Designing a nanobody against a Lar family restriction alleviation protein

How do you cover exposed hydrophobic side chains when they sit among acidic ones that prefer to stay in water? That is the problem at this site on a Lar family restriction alleviation protein, where strands and loops mix leucine, proline and aromatic rings with aspartates, glutamates and a few arginines.

The target sequence is: MSDTKLKPCPFCGYNKLKIDRKRKREGYTGLDDIVYYDTYSVRCPKCFSRGGAVGGRVLSRISYDGELPEWATTADELQAKAARAWNRRANND

The starting nanobody is: QVQLVESGGGLVQPGGSLRLSCAASGFPISKGEMTWVRQAPGKGPEWIATILDKGSTRYDDSTKGRFTISRDNAKNTLYLQMTSLKPEDTALYYCAKDWFFSMKDGSLRSDYRGPGTQVTVSS

Predicted starting complex, target first:
Amino acid sequence: MSDTKLKPCPFCGYNKLKIDRKRKREGYTGLDDIVYYDTYSVRCPKCFSRGGAVGGRVLSRISYDGELPEWATTADELQAKAARAWNRRANND
Amino acid sequence: QVQLVESGGGLVQPGGSLRLSCAASGFPISKGEMTWVRQAPGKGPEWIATILDKGSTRYDDSTKGRFTISRDNAKNTLYLQMTSLKPEDTALYYCAKDWFFSMKDGSLRSDYRGPGTQVTVSS
């Protein structure tokens, strides 16, 4: 979580950035958990610049013991990846 | 490195019984969700049964009461005990780890699956 702090917008300097999620239902498991394909990106609401989008499969819930299939990820991991993609743009130059 | 290998299929008369085995290597079978799936020629894949890491089980209604999923964690092996077999049970049976159905393309996806073992129930 500390590694995912969002840097200010590299174009306008605004620091109250937003994290957007776009979600599609892709399927289901044998236990009827919903499989979503989520896409996250960081947006500056002042100048409307947007960081790189990252996507992955997220389960509606983790089955019983908390272990994820290898094909799945978490909202937290996608948010961290989106934040890193945004921060890489802020560090160029 | 992860491998699943099914065995125990064969030709059996209607009303007969078979026990299928799925030997796992590269991961402990007690972790994750293990599933039996079957596929008959010209048909899509069909979920049969799942066993969870804590041992609870779920079954498709069409085979409930006739088929039993189990595992032996010491031998790292999953089993499907089949009884009261019918000609419509004829299919390729395979085991899979962490299965899901994709509505996008109609495919069955899993982390790992085996090549399957053929069960043929002849009249």

Numbering runs sequentially along each chain, without an antibody scheme. All structures here are models, and the binding effects are predicted from them rather than measured. Each mutant is made from the best design so far, which I call the parent sequence.

Start with F100Y in CDR3, where the phenylalanine rests against target T29, V35, R57 and W71. Predicted binding by the F100Y mutant resembles that of the parent sequence. The tyrosine keeps the contacts with target T29, V35 and W71 and hydrogen bonds to R57. Either ring seems to suit this spot, and the mutation is not kept.

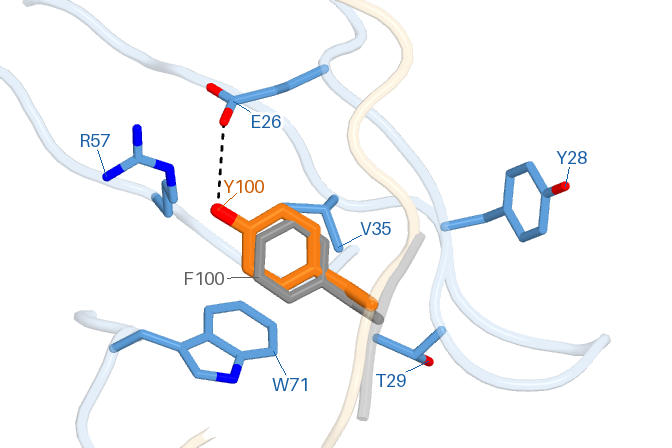
F100Y among target T29, V35, R57 and W71, with the old side chain gray, the new one orange and target residues blue. The close-ups each come from a single predicted structure, whose polar contacts are dashed; the text counts only contacts that most of the models share.

E33D, T50R and D111E come together. Binder E33 lies against target L31, which binder T50 only grazes, while D111 contacts target P69 and E70 and hydrogen bonds to the backbone of E70 and W71. This form is predicted to grip the target less tightly. It cannot be placed reliably, so there are no new contacts to show which mutation is responsible.

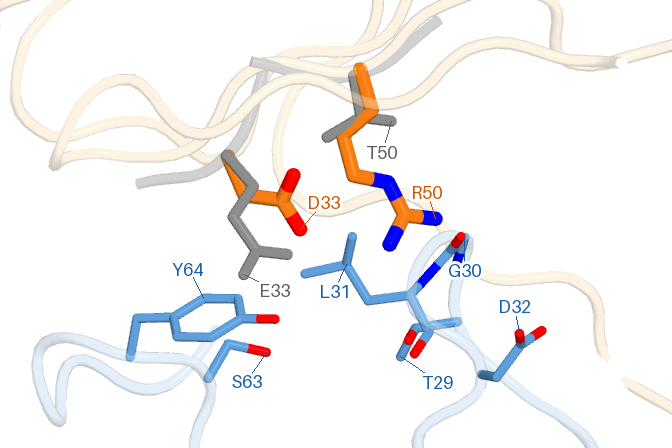
E33D and T50R laid onto the parent's pose, near target G30, L31, D32 and Y64.

D111I removes that same CDR3 aspartate, which bonds to the target backbone but also sits near the negative charge of target E70. Judged against the parent sequence, its modelled hold is looser. No dependable binding geometry emerges. An isoleucine side chain cannot hydrogen bond, and that loss may outweigh any relief from charge repulsion.

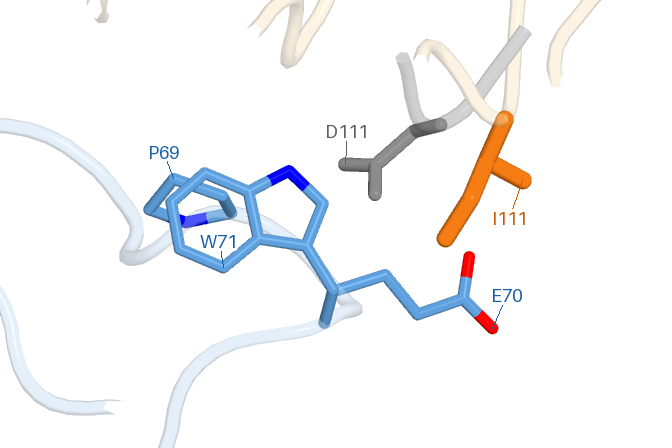
D111I beside target P69, E70 and W71.

G32M, R58W and F101L span the three CDRs. Binder G32 has no consistent partner, R58 forms a salt bridge with target D32 and bonds to the target L31 backbone, and F101 lies against target Y28, pairing with its backbone. Predicted binding trails that of the parent sequence. The placement is uncertain; losing the salt bridge is a plausible cost, but it is not tested separately.

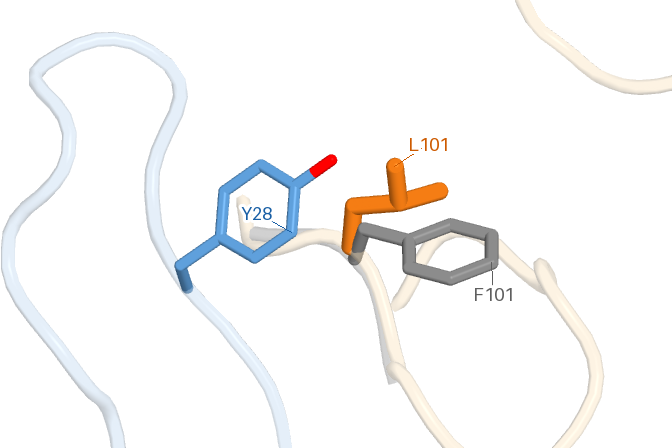
F101L beside target Y28.

D98N, F100N and S102P all fall in CDR3. D98 touches target P69 and bonds through its backbone to target W71, F100 occupies the patch around target V35, and S102 skims target E26 and G27. This form is expected to grip less tightly. Its position is unresolved, though removing an aromatic ring or constraining the loop with proline could each hurt.

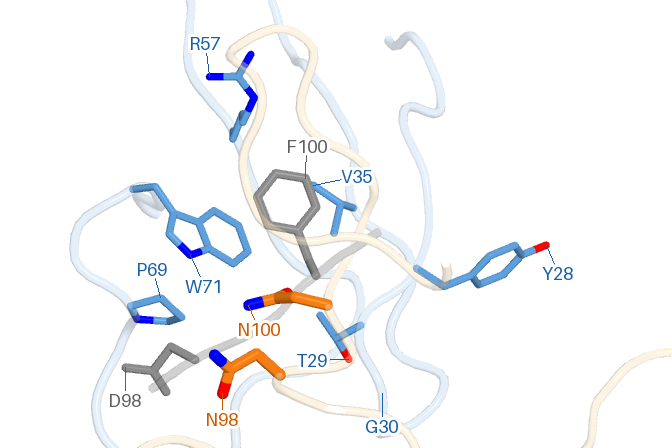
F100N and D98N with target T29, V35, R57, P69 and W71.

D98L changes only the aspartate beside target P69 and W71. Relative to the parent sequence, the computed hold is looser. The model offers no trustworthy arrangement, but the result suggests that a neighboring proline and tryptophan do not make this a good place for a hydrophobic side chain.

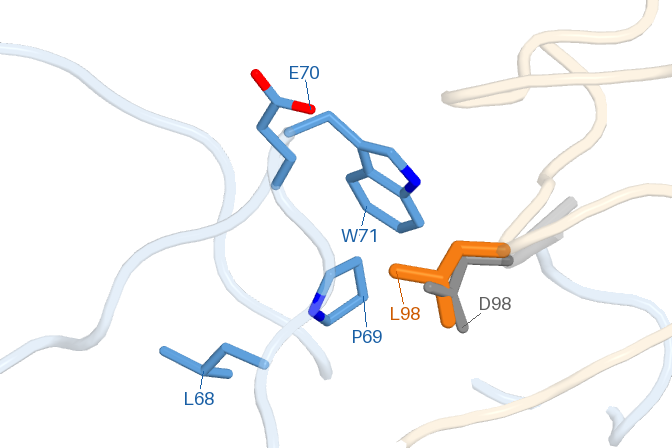
D98L near target L68, P69, E70 and W71.

D53S replaces a CDR2 aspartate that sits close to another acid, target D65. Predicted binding by the D53S mutant surpasses that of the parent sequence. The serine settles against target D65 and hydrogen bonds to both its side chain and its backbone, so the likely gain is a repulsion turned into a polar contact. Binder W47 and T50 also come to rest on target G30 and L31 respectively, while binder E33 leaves L31 and ends up near target D65. D53S is carried forward.

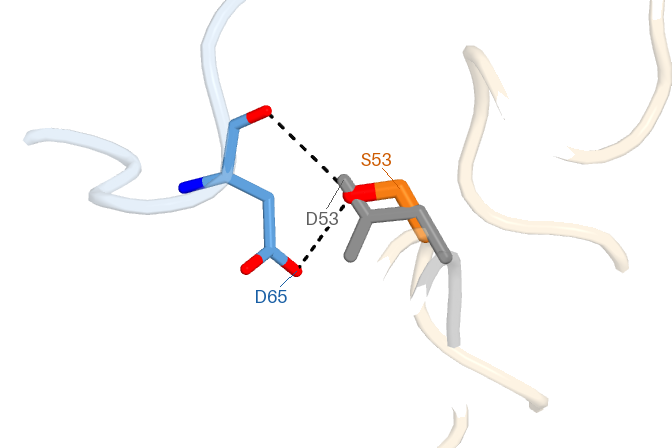
D53S beside target D65.

D105Y alters a CDR3 residue with no persistent target contact. The D105Y form is predicted to grip far less tightly than the new parent sequence. No reliable complex emerges, and the contacts do not explain the loss. The aspartate might help shape the loop.

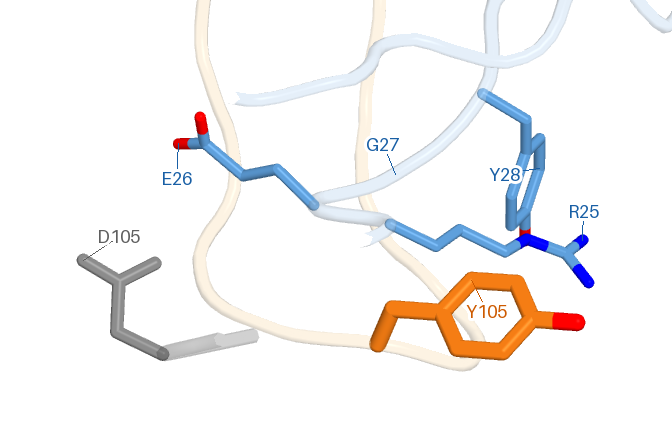
D105Y laid onto the parent's pose, near target R25, E26, G27 and Y28.

T50M lengthens a CDR2 side chain that now leans on target L31. Judged against the parent sequence, its predicted hold is looser. The methionine reaches target L31 and Y64, but the nanobody shifts. Binder L52 trades target L31 for Y64, binder E33 loses a salt bridge with target R61, and binder D98 approaches the like charge of target E70. The rearrangement seems to cost more than it returns, even with a new hydrogen bond from binder S56 to target D65.

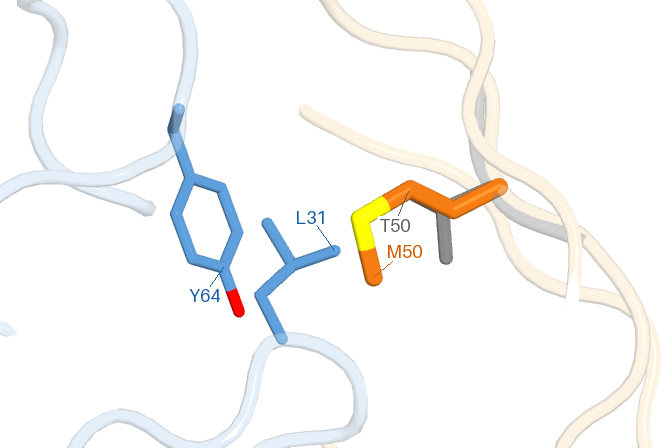
T50M with target L31 and Y64, the parent laid onto the mutant's pose.

K54W swaps a CDR2 lysine lying against target D65 for a large ring. Computed binding resembles that of the parent sequence, which stays unchanged. The tryptophan only brushes target Y64, and binder E33 exchanges one acidic neighbor, target D65, for another, target D33. The added bulk apparently finds little to cover.

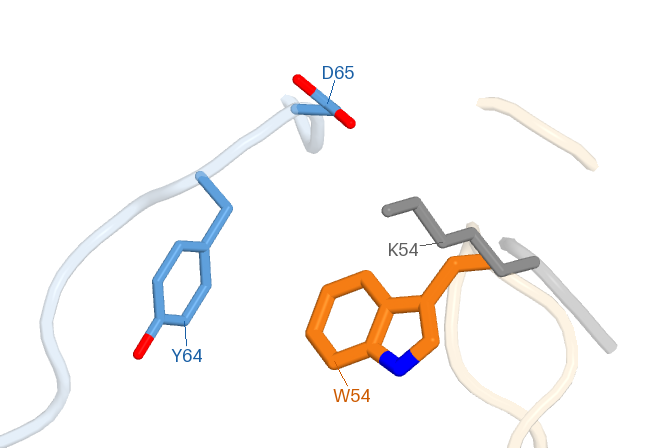
K54W near target Y64 and D65.

E33S, L52S and F100Y are made together. Binder E33 forms a salt bridge with target R61 but sits near target D65, L52 touches target L31, and F100 contacts target T29, V35, R57 and W71. This form is predicted to grip the target far more tightly. S33 makes only light contact with target L31 and Y64, S52 keeps L31 and adds a hydrogen bond to target D65, and Y100 bonds to target E26 and R57. Binder K31, T50 and R58 also gain close contact with target E67, G30 and D32 respectively.

A reasonable reading is that small, neutral hydroxyl groups accommodate the acidic loop better. F100Y alone made little difference earlier, but it lacked the bond to target E26 then, so the credit cannot be divided. All three mutations join the parent sequence.

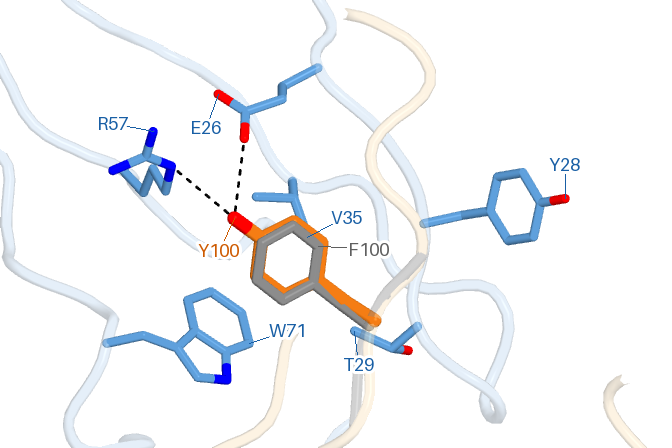
F100Y among target E26, T29, V35, R57 and W71.

S110Y enlarges a CDR3 serine at the edge of target W71. Compared with the updated parent sequence, the modelled hold is neither firmer nor looser. The tyrosine makes the same glancing contact, which suggests a peripheral position, and the serine stays.

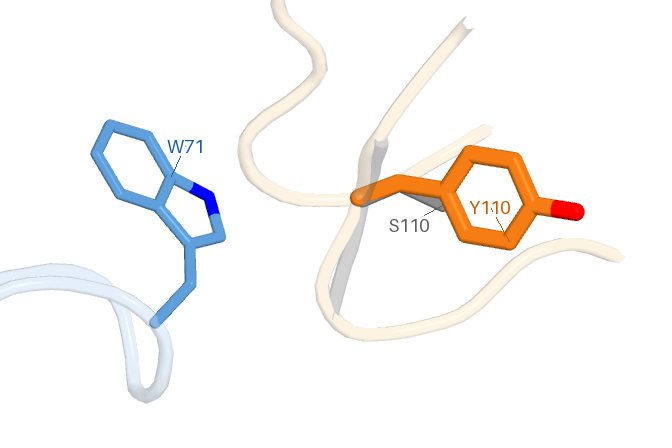
S110Y beside target W71.

Next come S52I, S102I and M103T. Binder S52 touches target L31 and bonds to D65, S102 skims target E26 and G27, and M103 lies along target R25 through Y28, pairing backbones with E26. Predicted binding falls far behind that of the parent sequence, and the bound arrangement is uncertain. Isoleucine cannot supply the S52 hydroxyl, and branched side chains might crowd CDR3, but these effects are not separated.

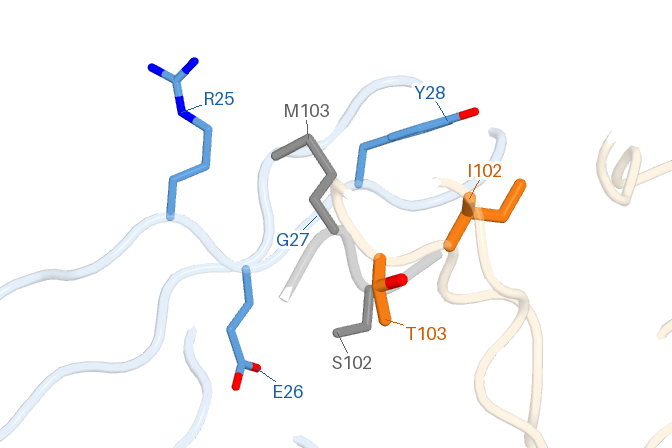
M103T and S102I along target R25, E26, G27 and Y28.

S102R changes just the serine that lightly contacts target E26 and G27. The S102R form is expected to grip far less tightly. It finds no convincing placement, despite the nearby glutamate. Binder F101 and M103 both pair with the target backbone, so a bulky residue between them may disturb that pairing.

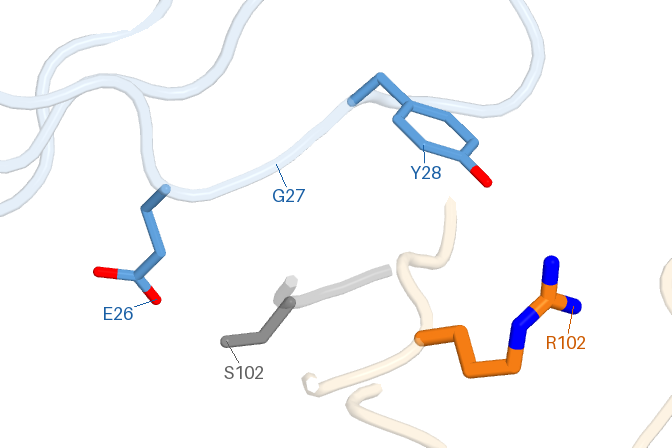
S102R laid onto the parent's pose, beside target E26, G27 and Y28.

R58S, M103I and S110P are combined. Binder R58 now bonds to the target G30 backbone, lies against L31 and D32, and forms a salt bridge with D32. Binder M103 follows the target strand from R25 to Y28, and S110 grazes target W71. Judged against the parent sequence, the predicted hold is far looser. I103 and P110 preserve their predecessors' contacts, whereas S58 retains only the backbone bond. That points toward the lost arginine, although the other mutations may also contribute.

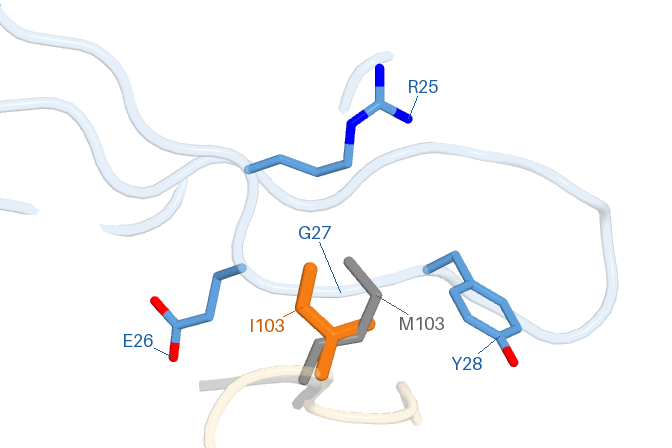
M103I along target R25, E26, G27 and Y28.

Consider T50I, K54H and D98K. Binder T50 sits against target G30 and L31, K54 contacts target D65 and bonds to it through its own backbone, and D98 now hydrogen bonds to target Y64 besides meeting P69 and W71. Computed binding trails that of the parent sequence by a wide margin. K98 gains a salt bridge with target E67 but loses the Y64 bond, I50 keeps only target L31, and H54 has no steady partner. Binder K31, S53 and R58 also lose close contacts, so the damage may be spread across the loops.

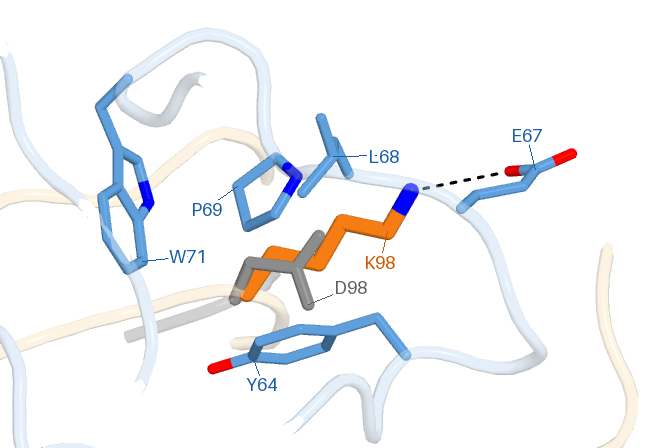
D98K among target Y64, E67, P69 and W71.

K31Y, S53N and Y100D form another set. Binder K31 pairs with target E67 through both backbone and charge, S53 nestles against target D65, and Y100 covers target T29, V35 and W71 while bonding to E26 and R57. This form is predicted to grip far less tightly. Without a reliable structure the cause is open, but it gives up a salt bridge and replaces a ring with an acid near target E26.

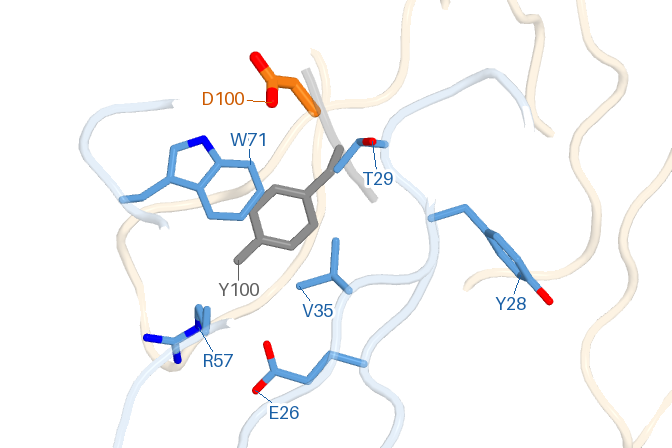
Y100D among target E26, T29, V35, R57 and W71.

D98K by itself reverses the charge beside target Y64, P69 and W71. Against the parent sequence, its modelled hold is looser. The lysine again forms a salt bridge with target E67 and loses the aspartate's bond to Y64. Binder W99 gains hydrogen bonds to target T29 and Y64, but binder T50 and R58 lose contacts with target G30, and S52 with target L31. The longer side chain may win its charge pair at the expense of CDR2's fit.

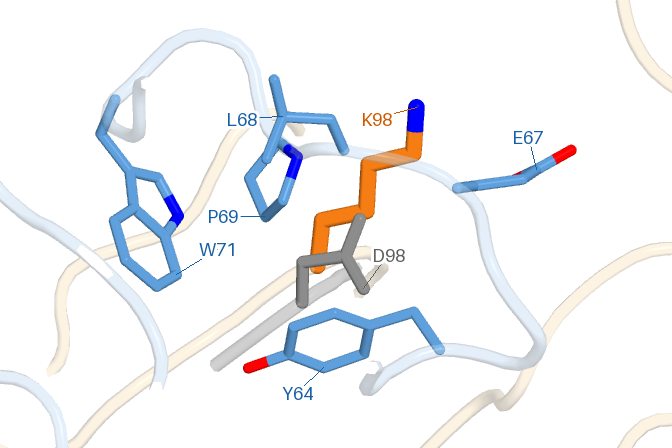
D98K with target Y64, E67, L68, P69 and W71.

F101Y adds a hydroxyl to the CDR3 residue that lies against target Y28 and pairs with its backbone. Predicted binding resembles that of the parent sequence. Both interactions persist and the hydroxyl finds no partner, which probably explains the tie, though binder S53 eases away from target D65. The phenylalanine stays.

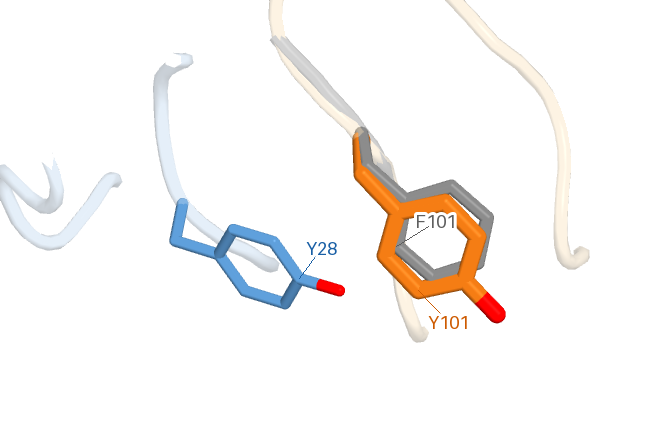
F101Y beside target Y28.

The best design overall carries E33S, L52S, D53S and F100Y. It is predicted to bind far better than the starting nanobody, with moderate confidence in the modelled interface.

Its sequence is: QVQLVESGGGLVQPGGSLRLSCAASGFPISKGSMTWVRQAPGKGPEWIATISSKGSTRYDDSTKGRFTISRDNAKNTLYLQMTSLKPEDTALYYCAKDWYFSMKDGSLRSDYRGPGTQVTVSS

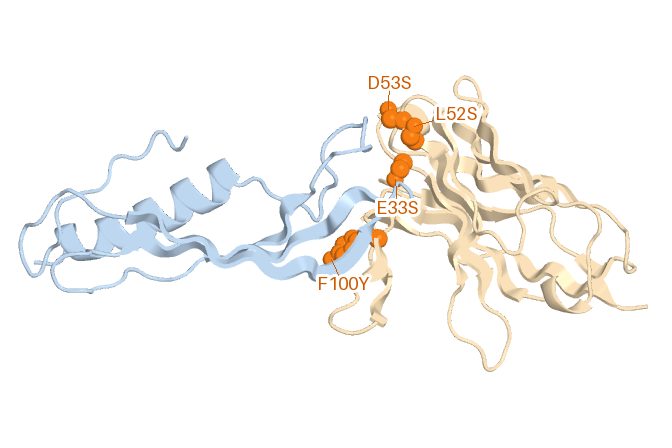
The whole final complex, with the target pale blue, the binder pale orange and the side chains changed by E33S, L52S, D53S and F100Y as orange spheres.

So what does this target want? Facing its acidic loop around D65, the predictions favor small, neutral, polar side chains. The evidence is direct for serine at binder position 53, while the serines at 33 and 52 are supported only as part of a combination. Positive charge appears useful where it already fits, with binder K31 at target E67 and binder R58 at target D32. A compact threonine at binder position 50 suits target G30 and L31.

In CDR3, the predictions favor aromatic rings at 100 and 101, alongside W99, with the backbones of 101 and 103 paired to the target strand and a small serine between them. They also favor keeping the aspartates at 98, 105 and 111, so stripping acids indiscriminately is a poor response to this acidic surface. Avoid methionine at 50, leucine or lysine at 98, arginine at 102, tyrosine at 105 and isoleucine at 111, and weigh any new contact against what it displaces elsewhere.